Recognition of dihydrofolate reductase by a helical minibinder

The surface covered by the binder ran from a loop of the target across a short helix to a second helix and the loop after it, with a more distant loop at the rim. It offered nonpolar side chains, exposed backbone and several positive charges. The target was dihydrofolate reductase from Gammaproteobacteria, an enzyme of folate metabolism.

Target sequence: MRIAMIAAMANNRVIGKNNQMPWHLPADLKHFKKVTLGKPVIMGRKTYQSIGKALPGRRNIVISRQSGALSTDADWVQSIEQAFALVKHEDEVMVIGGAEIYRQVLPLADTLYITDIDLSVEGDAFFPDYSKAANWLEVASESHPPDPQNPHSYHFRTLNRE

Starting binder, 72 residues: QSPEAVANDVVRLVEELGVDDLHLWLGQVPEDVREKAIKIVKKKLVKKGLISAKEYDEIVSQLKKQLKKANQ

Structure prediction before any mutation:
Amino acid sequence: MRIAMIAAMANNRVIGKNNQMPWHLPADLKHFKKVTLGKPVIMGRKTYQSIGKALPGRRNIVISRQSGALSTDADWVQSIEQAFALVKHEDEVMVIGGAEIYRQVLPLADTLYITDIDLSVEGDAFFPDYSKAANWLEVASESHPPDPQNPHSYHFRTLNRE
Amino acid sequence: QSPEAVANDVVRLVEELGVDDLHLWLGQVPEDVREKAIKIVKKKLVKKGLISAKEYDEIVSQLKKQLKKANQ
Repeated sequence: MRIAMIAAMANNRVIGKNNQMPWHLPADLKHFKKVTLGKPVIMGRKTYQSIGKALPGRRNIVISRQSGALSTDADWVQSIEQAFALVKHEDEVMVIGGAEIYRQVLPLADTLYITDIDLSVEGDAFFPDYSKAANWLEVASESHPPDPQNPHSYHFRTLNRE
Repeated sequence: QSPEAVANDVVRLVEELGVDDLHLWLGQVPEDVREKAIKIVKKKLVKKGLISAKEYDEIVSQLKKQLKKANQ
């Protein structure tokens, strides 16, 4: 089982402010669907609540320390270990956030699907400093200049743990 | 970004990728323009026949309920 994390971030690994992404980048929303479709997705409770419901075409697993499921459209577990036990037979599983879940999974992650956005913005949530946690080999990179719908340069990067 | 520009980007995503992730895309709309963008997206998607008004309103209702819980 390959454990992957997917995240979009501005400069200094900013992933959020006030429970929202502090940018508008439709190309990343399209990329997110393409990378995650057909794979299990694992998220924290706050990420599930911000999405509003389960993502179709993907098995949704939500980690919450609170007892009881918030919904029937996802599998609710109390730990990362319980989440991975549900999907241990899958080829690749996608961790989609938020910041606390990324921090807990990073030591176990095999692959990072990173969108680097050339934007400096204040944030209150951060992707962990993955470069200090392991050596990563960039196995794919796709760079895009700004366009009318996407006001910043952005780079889709795939990093594998060496 | 104006509510109209954000709404047009959401409509384009639906045209390319279908309606399955529409709730995610609406939830990612900046809060300060979200209500206006939701109204514009509804009008455009229903006119284009890409979703029914009933299905759209159900998605929006569930999203708003979940966003309230996230802020508790």

All structures and binding outcomes described here were computational predictions, plausible estimates rather than measured results.

At the outset, the binder's first helix lay along target H24, P26, L29 and K30, and the following loop reached target K33, P56 and R58. Its second helix met the nonpolar target residues M21, L29, F32, I51 and L55, while its fourth ran past target Q49 to K53. Each mutant was made from the baseline, the best design up to that point, and compared with it. All substitutions were in the binder.

The first mutant carried L17E. In the binder's first helix, L17 had rested against target K30 and K33, with a backbone hydrogen bond to K33. The model suggested that the substitution hindered recognition, and it was dropped. The glutamate formed salt bridges with both lysines and kept the backbone bond, but no longer packed on K33, and binder Q62 lost its hydrogen bond to target G52. Exposed salt bridges often barely repay the cost of shedding water, so leucine lying along the lysines' hydrocarbon stems may have been worth more.

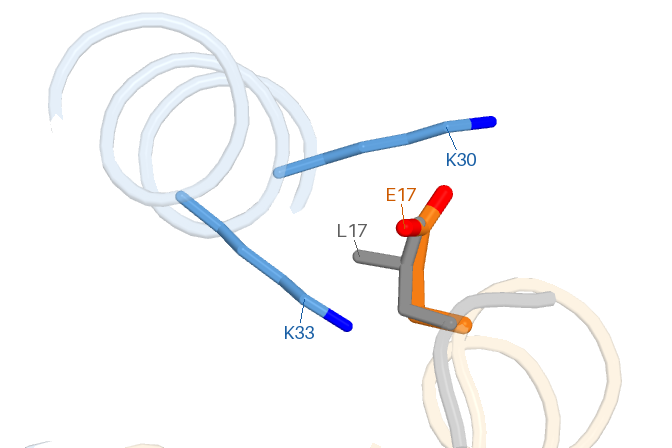
L17E beside target K30 and K33, with the old side chain gray, the new one orange and the target's residues blue. In every panel, a dashed line is a polar contact in that particular model; the discussion ignores those that don't recur across predictions.

V29L changed a residue in the loop after the binder's second helix, where valine had made no lasting contact with the target. The computed verdict was improved binding, and this mutant became the baseline. The leucine only grazed target Q20 and H24, but its neighbor P30 settled against target H24, while a few contacts elsewhere lapsed. The larger side chain may have helped by repositioning the loop.

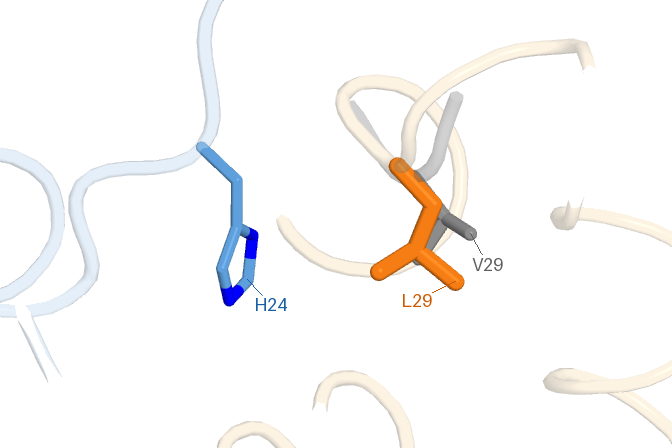
V29L in the binder, shown with target H24.

Q28M replaced a glutamine of the second helix that had packed against target M21. Predicted binding was worse than that of the baseline, and the glutamine stayed. Methionine reached target L29 as well as M21, and the backbone of binder E31 bonded to target Q20. However, binder P30 left target H24, and binder A70 lost a backbone hydrogen bond to target N19. Those losses may have outweighed the added nonpolar contact.

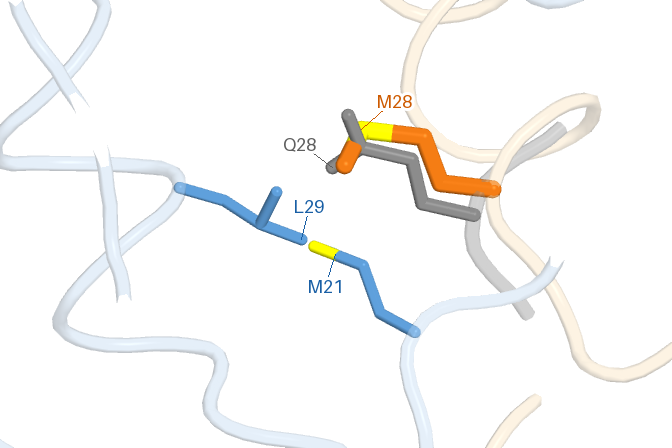
Q28M in the binder, shown with target M21 and L29.

D9N and K69L were made together. In the first helix, D9 had hydrogen-bonded to target H24 and packed against P26 and Q149; in the fourth, K69 had only brushed target Q49. The model expected binding to rise, and both substitutions entered the baseline. The new residues made the same contacts as the old, leaving the gain unexplained. Each substitution removed a charge, which might have eased the approach of the two surfaces, but neither could be credited separately.

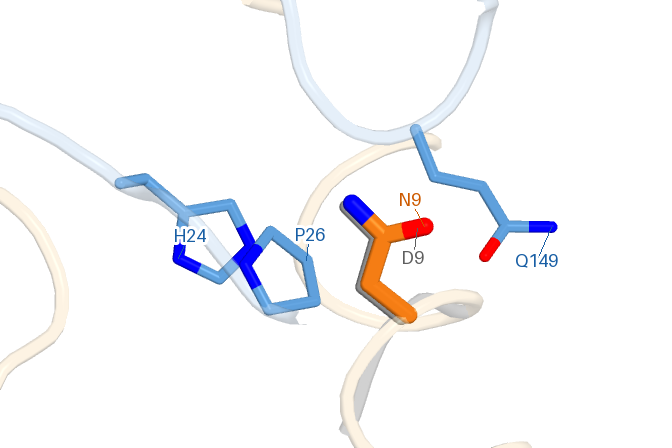
D9N in the binder, shown with target H24, P26 and Q149.

Another pair combined R12V with L63I. R12 of the first helix had leaned on target Q149, and L63 of the fourth had lightly touched target S50, I51 and G52. In the model the pair appeared to impair binding, and it was set aside. Valine scarcely reached Q149, isoleucine lost touch with S50, and packing on target K30 passed from binder E16 to L13. The arginine's reach may have been missed, although both new residues were also beta-branched, a shape that helices accommodate less readily.

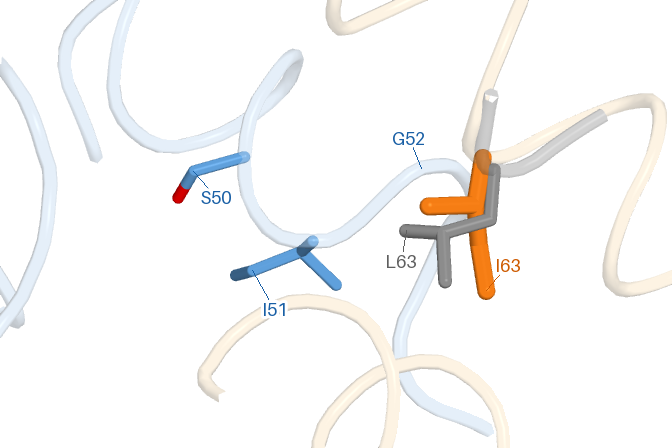
L63I in the binder, shown with target S50, I51 and G52.

L63D altered that same leucine alone, at its glancing contact with target S50, I51 and G52. It was expected to leave binding about as it was, and the baseline stood. Aspartate still skimmed I51 and G52, and binder L13 gained contact with target P26. Tolerance of a charge suggested that position 63 was not tightly buried.

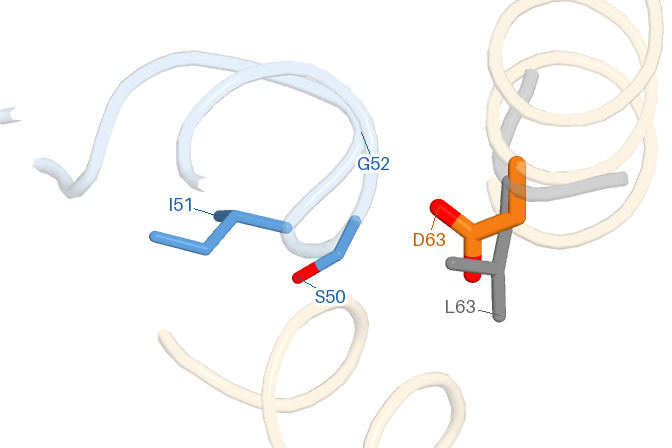
L63D in the binder, shown with target S50, I51 and G52.

V6T was paired with H23W. V6 of the first helix had packed against target H24. H23 of the second had lain against target I51, K53 and L55 while hydrogen-bonding to the backbone of K53 and A54. The model suggested that the pair greatly hindered recognition, and neither was kept. Threonine preserved the H24 contact, and tryptophan kept the histidine's packing partners but lost its hydrogen bonds. Among other shifts, binder L24 came away from target F32. The bulky indole was the likelier cause, though it was not tested alone.

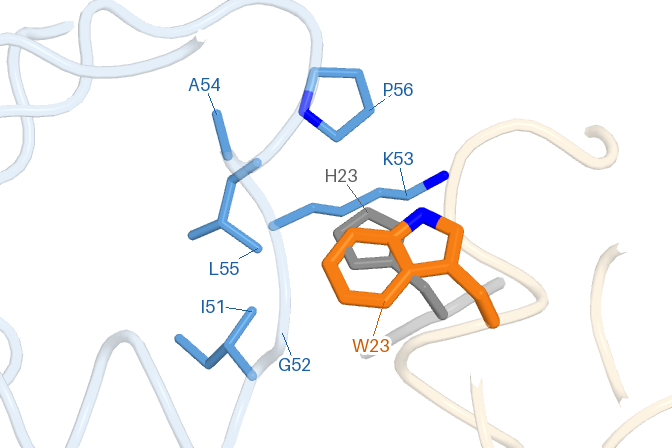
H23W in the binder, shown with the target stretch from I51 to P56.

Q1K changed the binder's N-terminal residue, which had made only faint contact with target P151. The computed verdict was much worsened binding, so glutamine was retained. The lysine packed against P151 and hydrogen-bonded to the backbone of target P148. These added contacts did not explain the result.

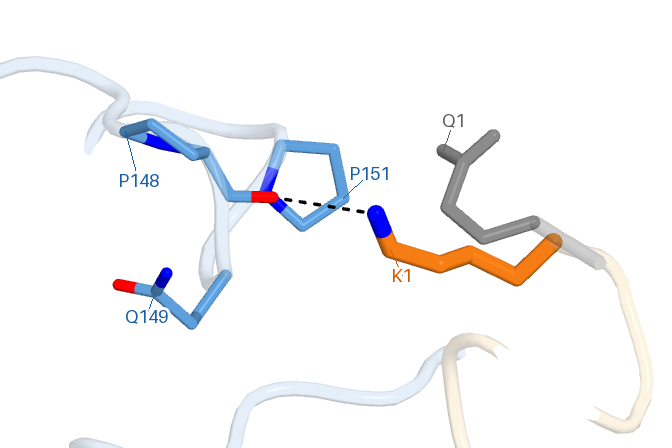
Q1K in the binder, shown with target P148, Q149 and P151.

P30I and Q66N came together. The loop residue P30 had rested on target H24, and Q66 of the fourth helix on target Q49 and G52. Predicted binding was on par with the baseline, which was left unchanged. Isoleucine moved to target W23, while asparagine kept the glutamine's partners and added hydrogen bonds to their backbone. Binder N9 also bonded to the backbone of target Q149, but binder A70 left target Q49. Gains and losses may have roughly balanced.

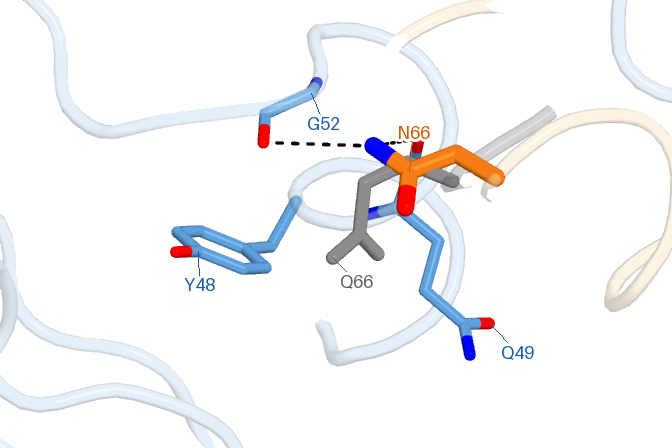
Q66N in the binder, shown with target Y48, Q49 and G52.

V6W and L67Y introduced aromatic rings into the first and fourth helices. V6 had sat against target H24, and L67 had just reached target Q49 and S50. The model expected binding to fall steeply, and the pair was discarded. The complex could not be modelled with confidence, so no new contacts could be assigned. Either ring may have been too large for its site.

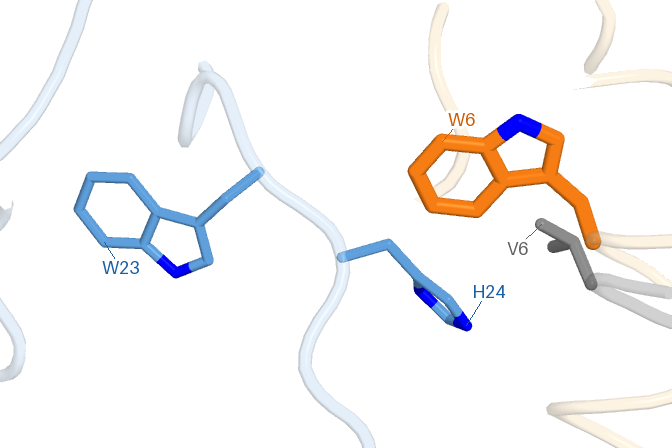
V6W in the binder, shown with target W23 and H24.

N9T was combined with L63Q. N9 had hydrogen-bonded to target H24 and packed against P26 and Q149, while L63 had grazed target S50, I51 and G52. This pair appeared to impair modelled binding severely and was not adopted. Threonine kept the asparagine's contacts and glutamine lost only the light touch on S50, which hardly accounted for the result. Since position 63 had accepted aspartate, suspicion fell more on the beta-branched threonine in the first helix, without proof.

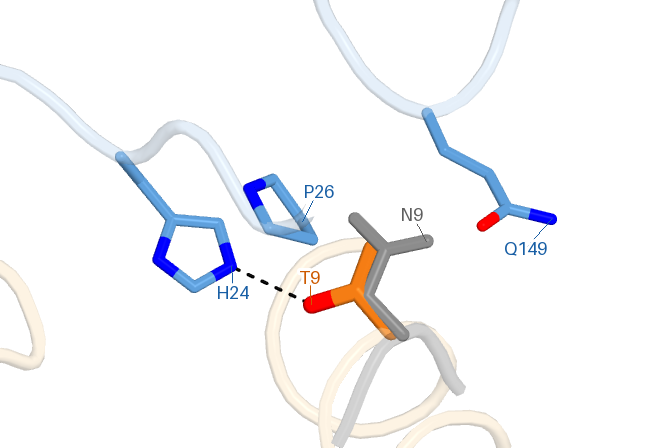
N9T in the binder, shown with target H24, P26 and Q149.

Q28P and L67M replaced the glutamine that lay on target M21 and the leucine that brushed target Q49 and S50. The pair was expected to weaken binding greatly, and the baseline remained. Both new residues kept the same partners, so the contacts offered no explanation. Proline lacks the backbone amide hydrogen used in a helix and may have strained the second helix, though a role for the methionine could not be excluded.

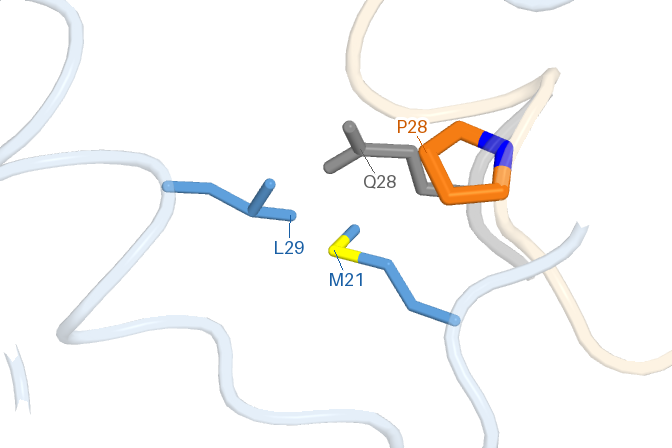
Q28P in the binder, shown with target M21 and L29.

W25Y exchanged one aromatic residue for another in the second helix, where tryptophan had packed against target L29. The model suggested that it enhanced recognition, and it joined V29L, D9N and K69L in the baseline. Tyrosine kept the contact, and binder L24 now reached target L29 too. In the first helix, L13 gained target P26 and N9 bonded to the backbone of target Q149. The smaller ring probably let both helices settle closer around this nonpolar patch.

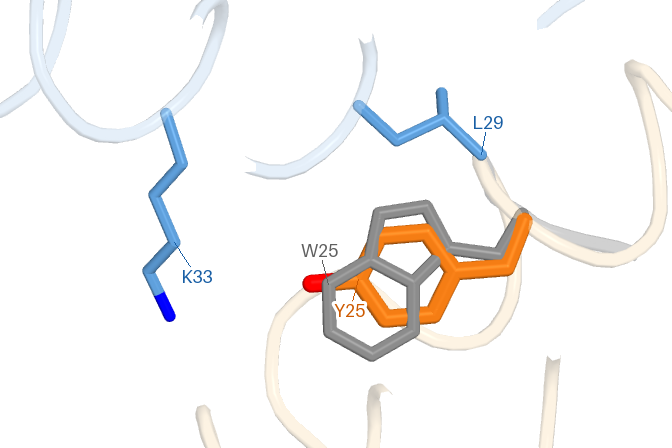
W25Y in the binder, shown with target L29 and K33.

L63N returned to the leucine that skimmed target S50, I51 and G52. The computed verdict was steady binding, and the substitution was not carried forward. Asparagine stayed in light contact with I51 and G52, although binder Q62 and L67 stopped packing on target K53 and S50, respectively. As with aspartate, a small polar residue seemed acceptable at this edge of the interface.

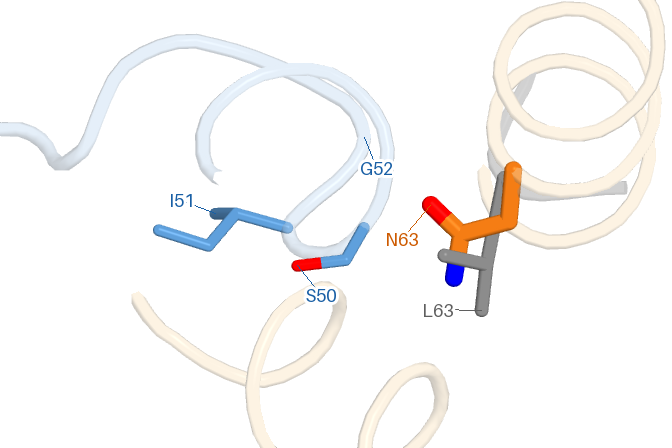
L63N in the binder, shown with target S50, I51 and G52.

D21I and R34I each replaced a charged residue with isoleucine. D21, in the loop before the second helix, had packed against target K33 and formed a salt bridge with target R58. R34 of the third helix had hydrogen-bonded to target Q20. Predicted binding was far worse than that of the baseline, and both original residues stayed. No reliable placement of the binder emerged. Isoleucine could supply neither polar interaction, and losing either or both may have unmoored the complex.

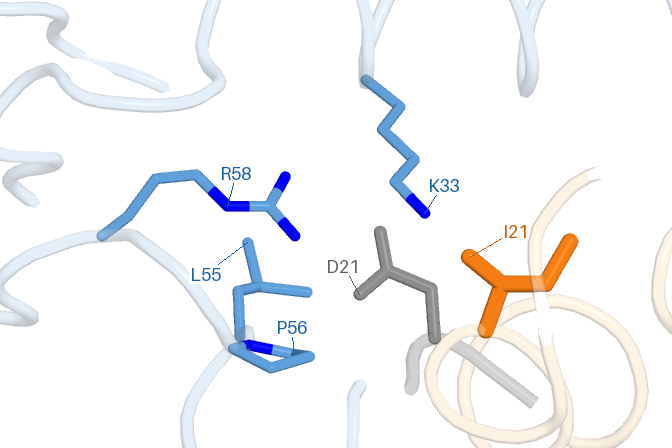
D21I in the binder, shown with target K33, L55, P56 and R58.

H23W was next combined with G27T, one turn along the second helix. H23 had packed against target I51 and K53 and bonded to the backbone of K53 and A54; G27 had lightly met target S50. The model expected binding to fall sharply, and the pair was rejected. Tryptophan lay along target I51 to K53, trading the histidine's hydrogen bonds for a bond to the backbone of I51, while threonine grazed S50 and I51. Packing by binder E31, Q62 and L67 was lost. Both H23W mutants thus pointed to a need for histidine's size and bonding geometry, although each carried a second substitution.

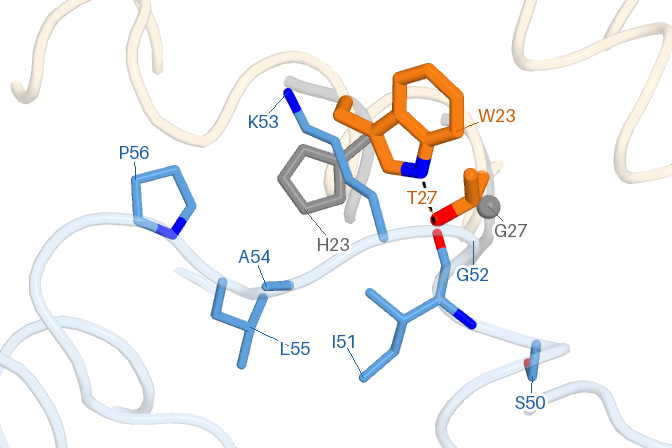
H23W and G27T in the binder, shown with the target stretch from S50 to P56.

P30F placed an aromatic ring at the loop position where proline had rested on target H24. It appeared to have little effect on modelled binding, and proline was kept. Phenylalanine packed against target P22 and W23 instead, while contacts of binder Q1, N9 and E31 lapsed. Like isoleucine before it, the ring seemed to exchange one patch for another without net benefit.

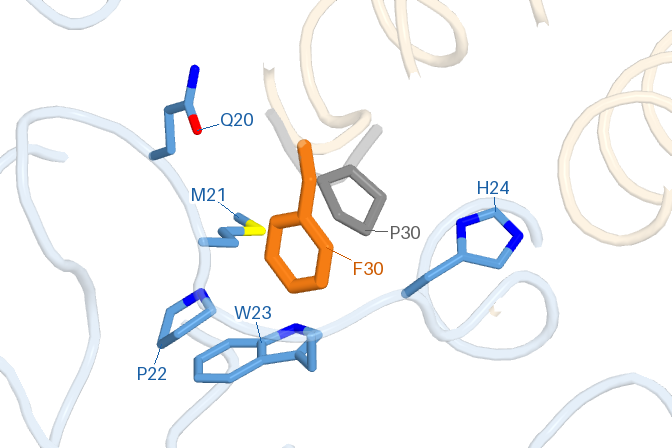
P30F in the binder, shown with the target stretch from Q20 to H24.

Q28Y replaced the glutamine that by now packed against both M21 and L29 of the target. It was expected to leave binding essentially unchanged, and was not adopted. Tyrosine kept M21 but exchanged L29 for target I51. Binder L63 also gained target I51, while binder L24 lost target L29. The site seemed to have room for a ring, but as with methionine, more nonpolar surface brought no predicted advantage.

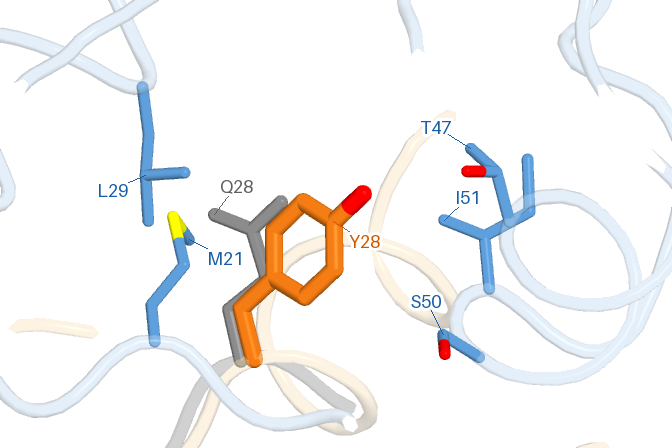
Q28Y in the binder, shown with target M21, L29, T47, S50 and I51.

The best design overall carried D9N, W25Y, V29L and K69L. Its predicted binding was far better than that of the starting binder, and its interface was modelled with confidence.

Final binder: QSPEAVANNVVRLVEELGVDDLHLYLGQLPEDVREKAIKIVKKKLVKKGLISAKEYDEIVSQLKKQLKLANQ

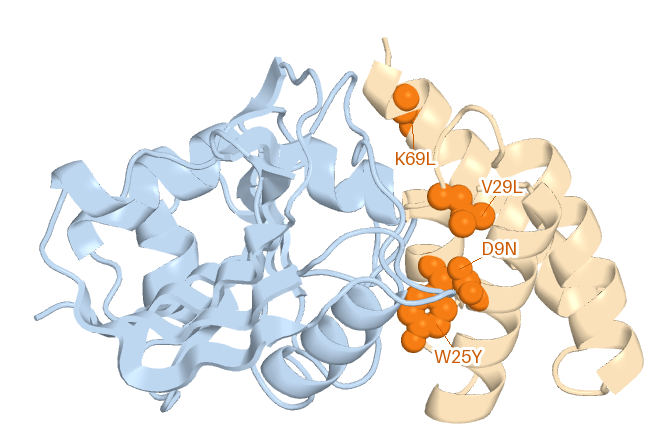
The whole final complex, with the target pale blue, the binder pale orange and the side chains that differ from the start as orange spheres.

The predictions favored a closely fitted nonpolar center. Binder L13, L24 and Y25 gathered around target L29, with L24 also covering target F32, I51 and L55, and tyrosine suited position 25 better than tryptophan. Leucine was preferred to glutamate at binder position 17, even against target K30 and K33, and to valine at loop position 29. Glutamine at binder position 28, over target M21, was matched by tyrosine but never bettered.

Around this center, the favored design held specific polar partners: binder H23 for the backbone of target K53 and A54, binder D21 for target R58, binder R34 for target Q20, and binder N9 for target H24 and Q149. The evidence for these came from paired substitutions, as did that for L69. Binder positions 30 and 63 were more permissive, accepting larger nonpolar and small polar residues, respectively.

The predictions argued against glutamate at binder position 17, methionine at 28 and lysine at 1. Less certainly, they disfavored tryptophan at 23, large rings at 6 and 67, proline at 28, beta-branched residues at 9 and 12, and isoleucine at 21 and 34. On this surface they favored modest adjustments that preserved the polar anchors, and an added contact alone was a poor guide to improvement.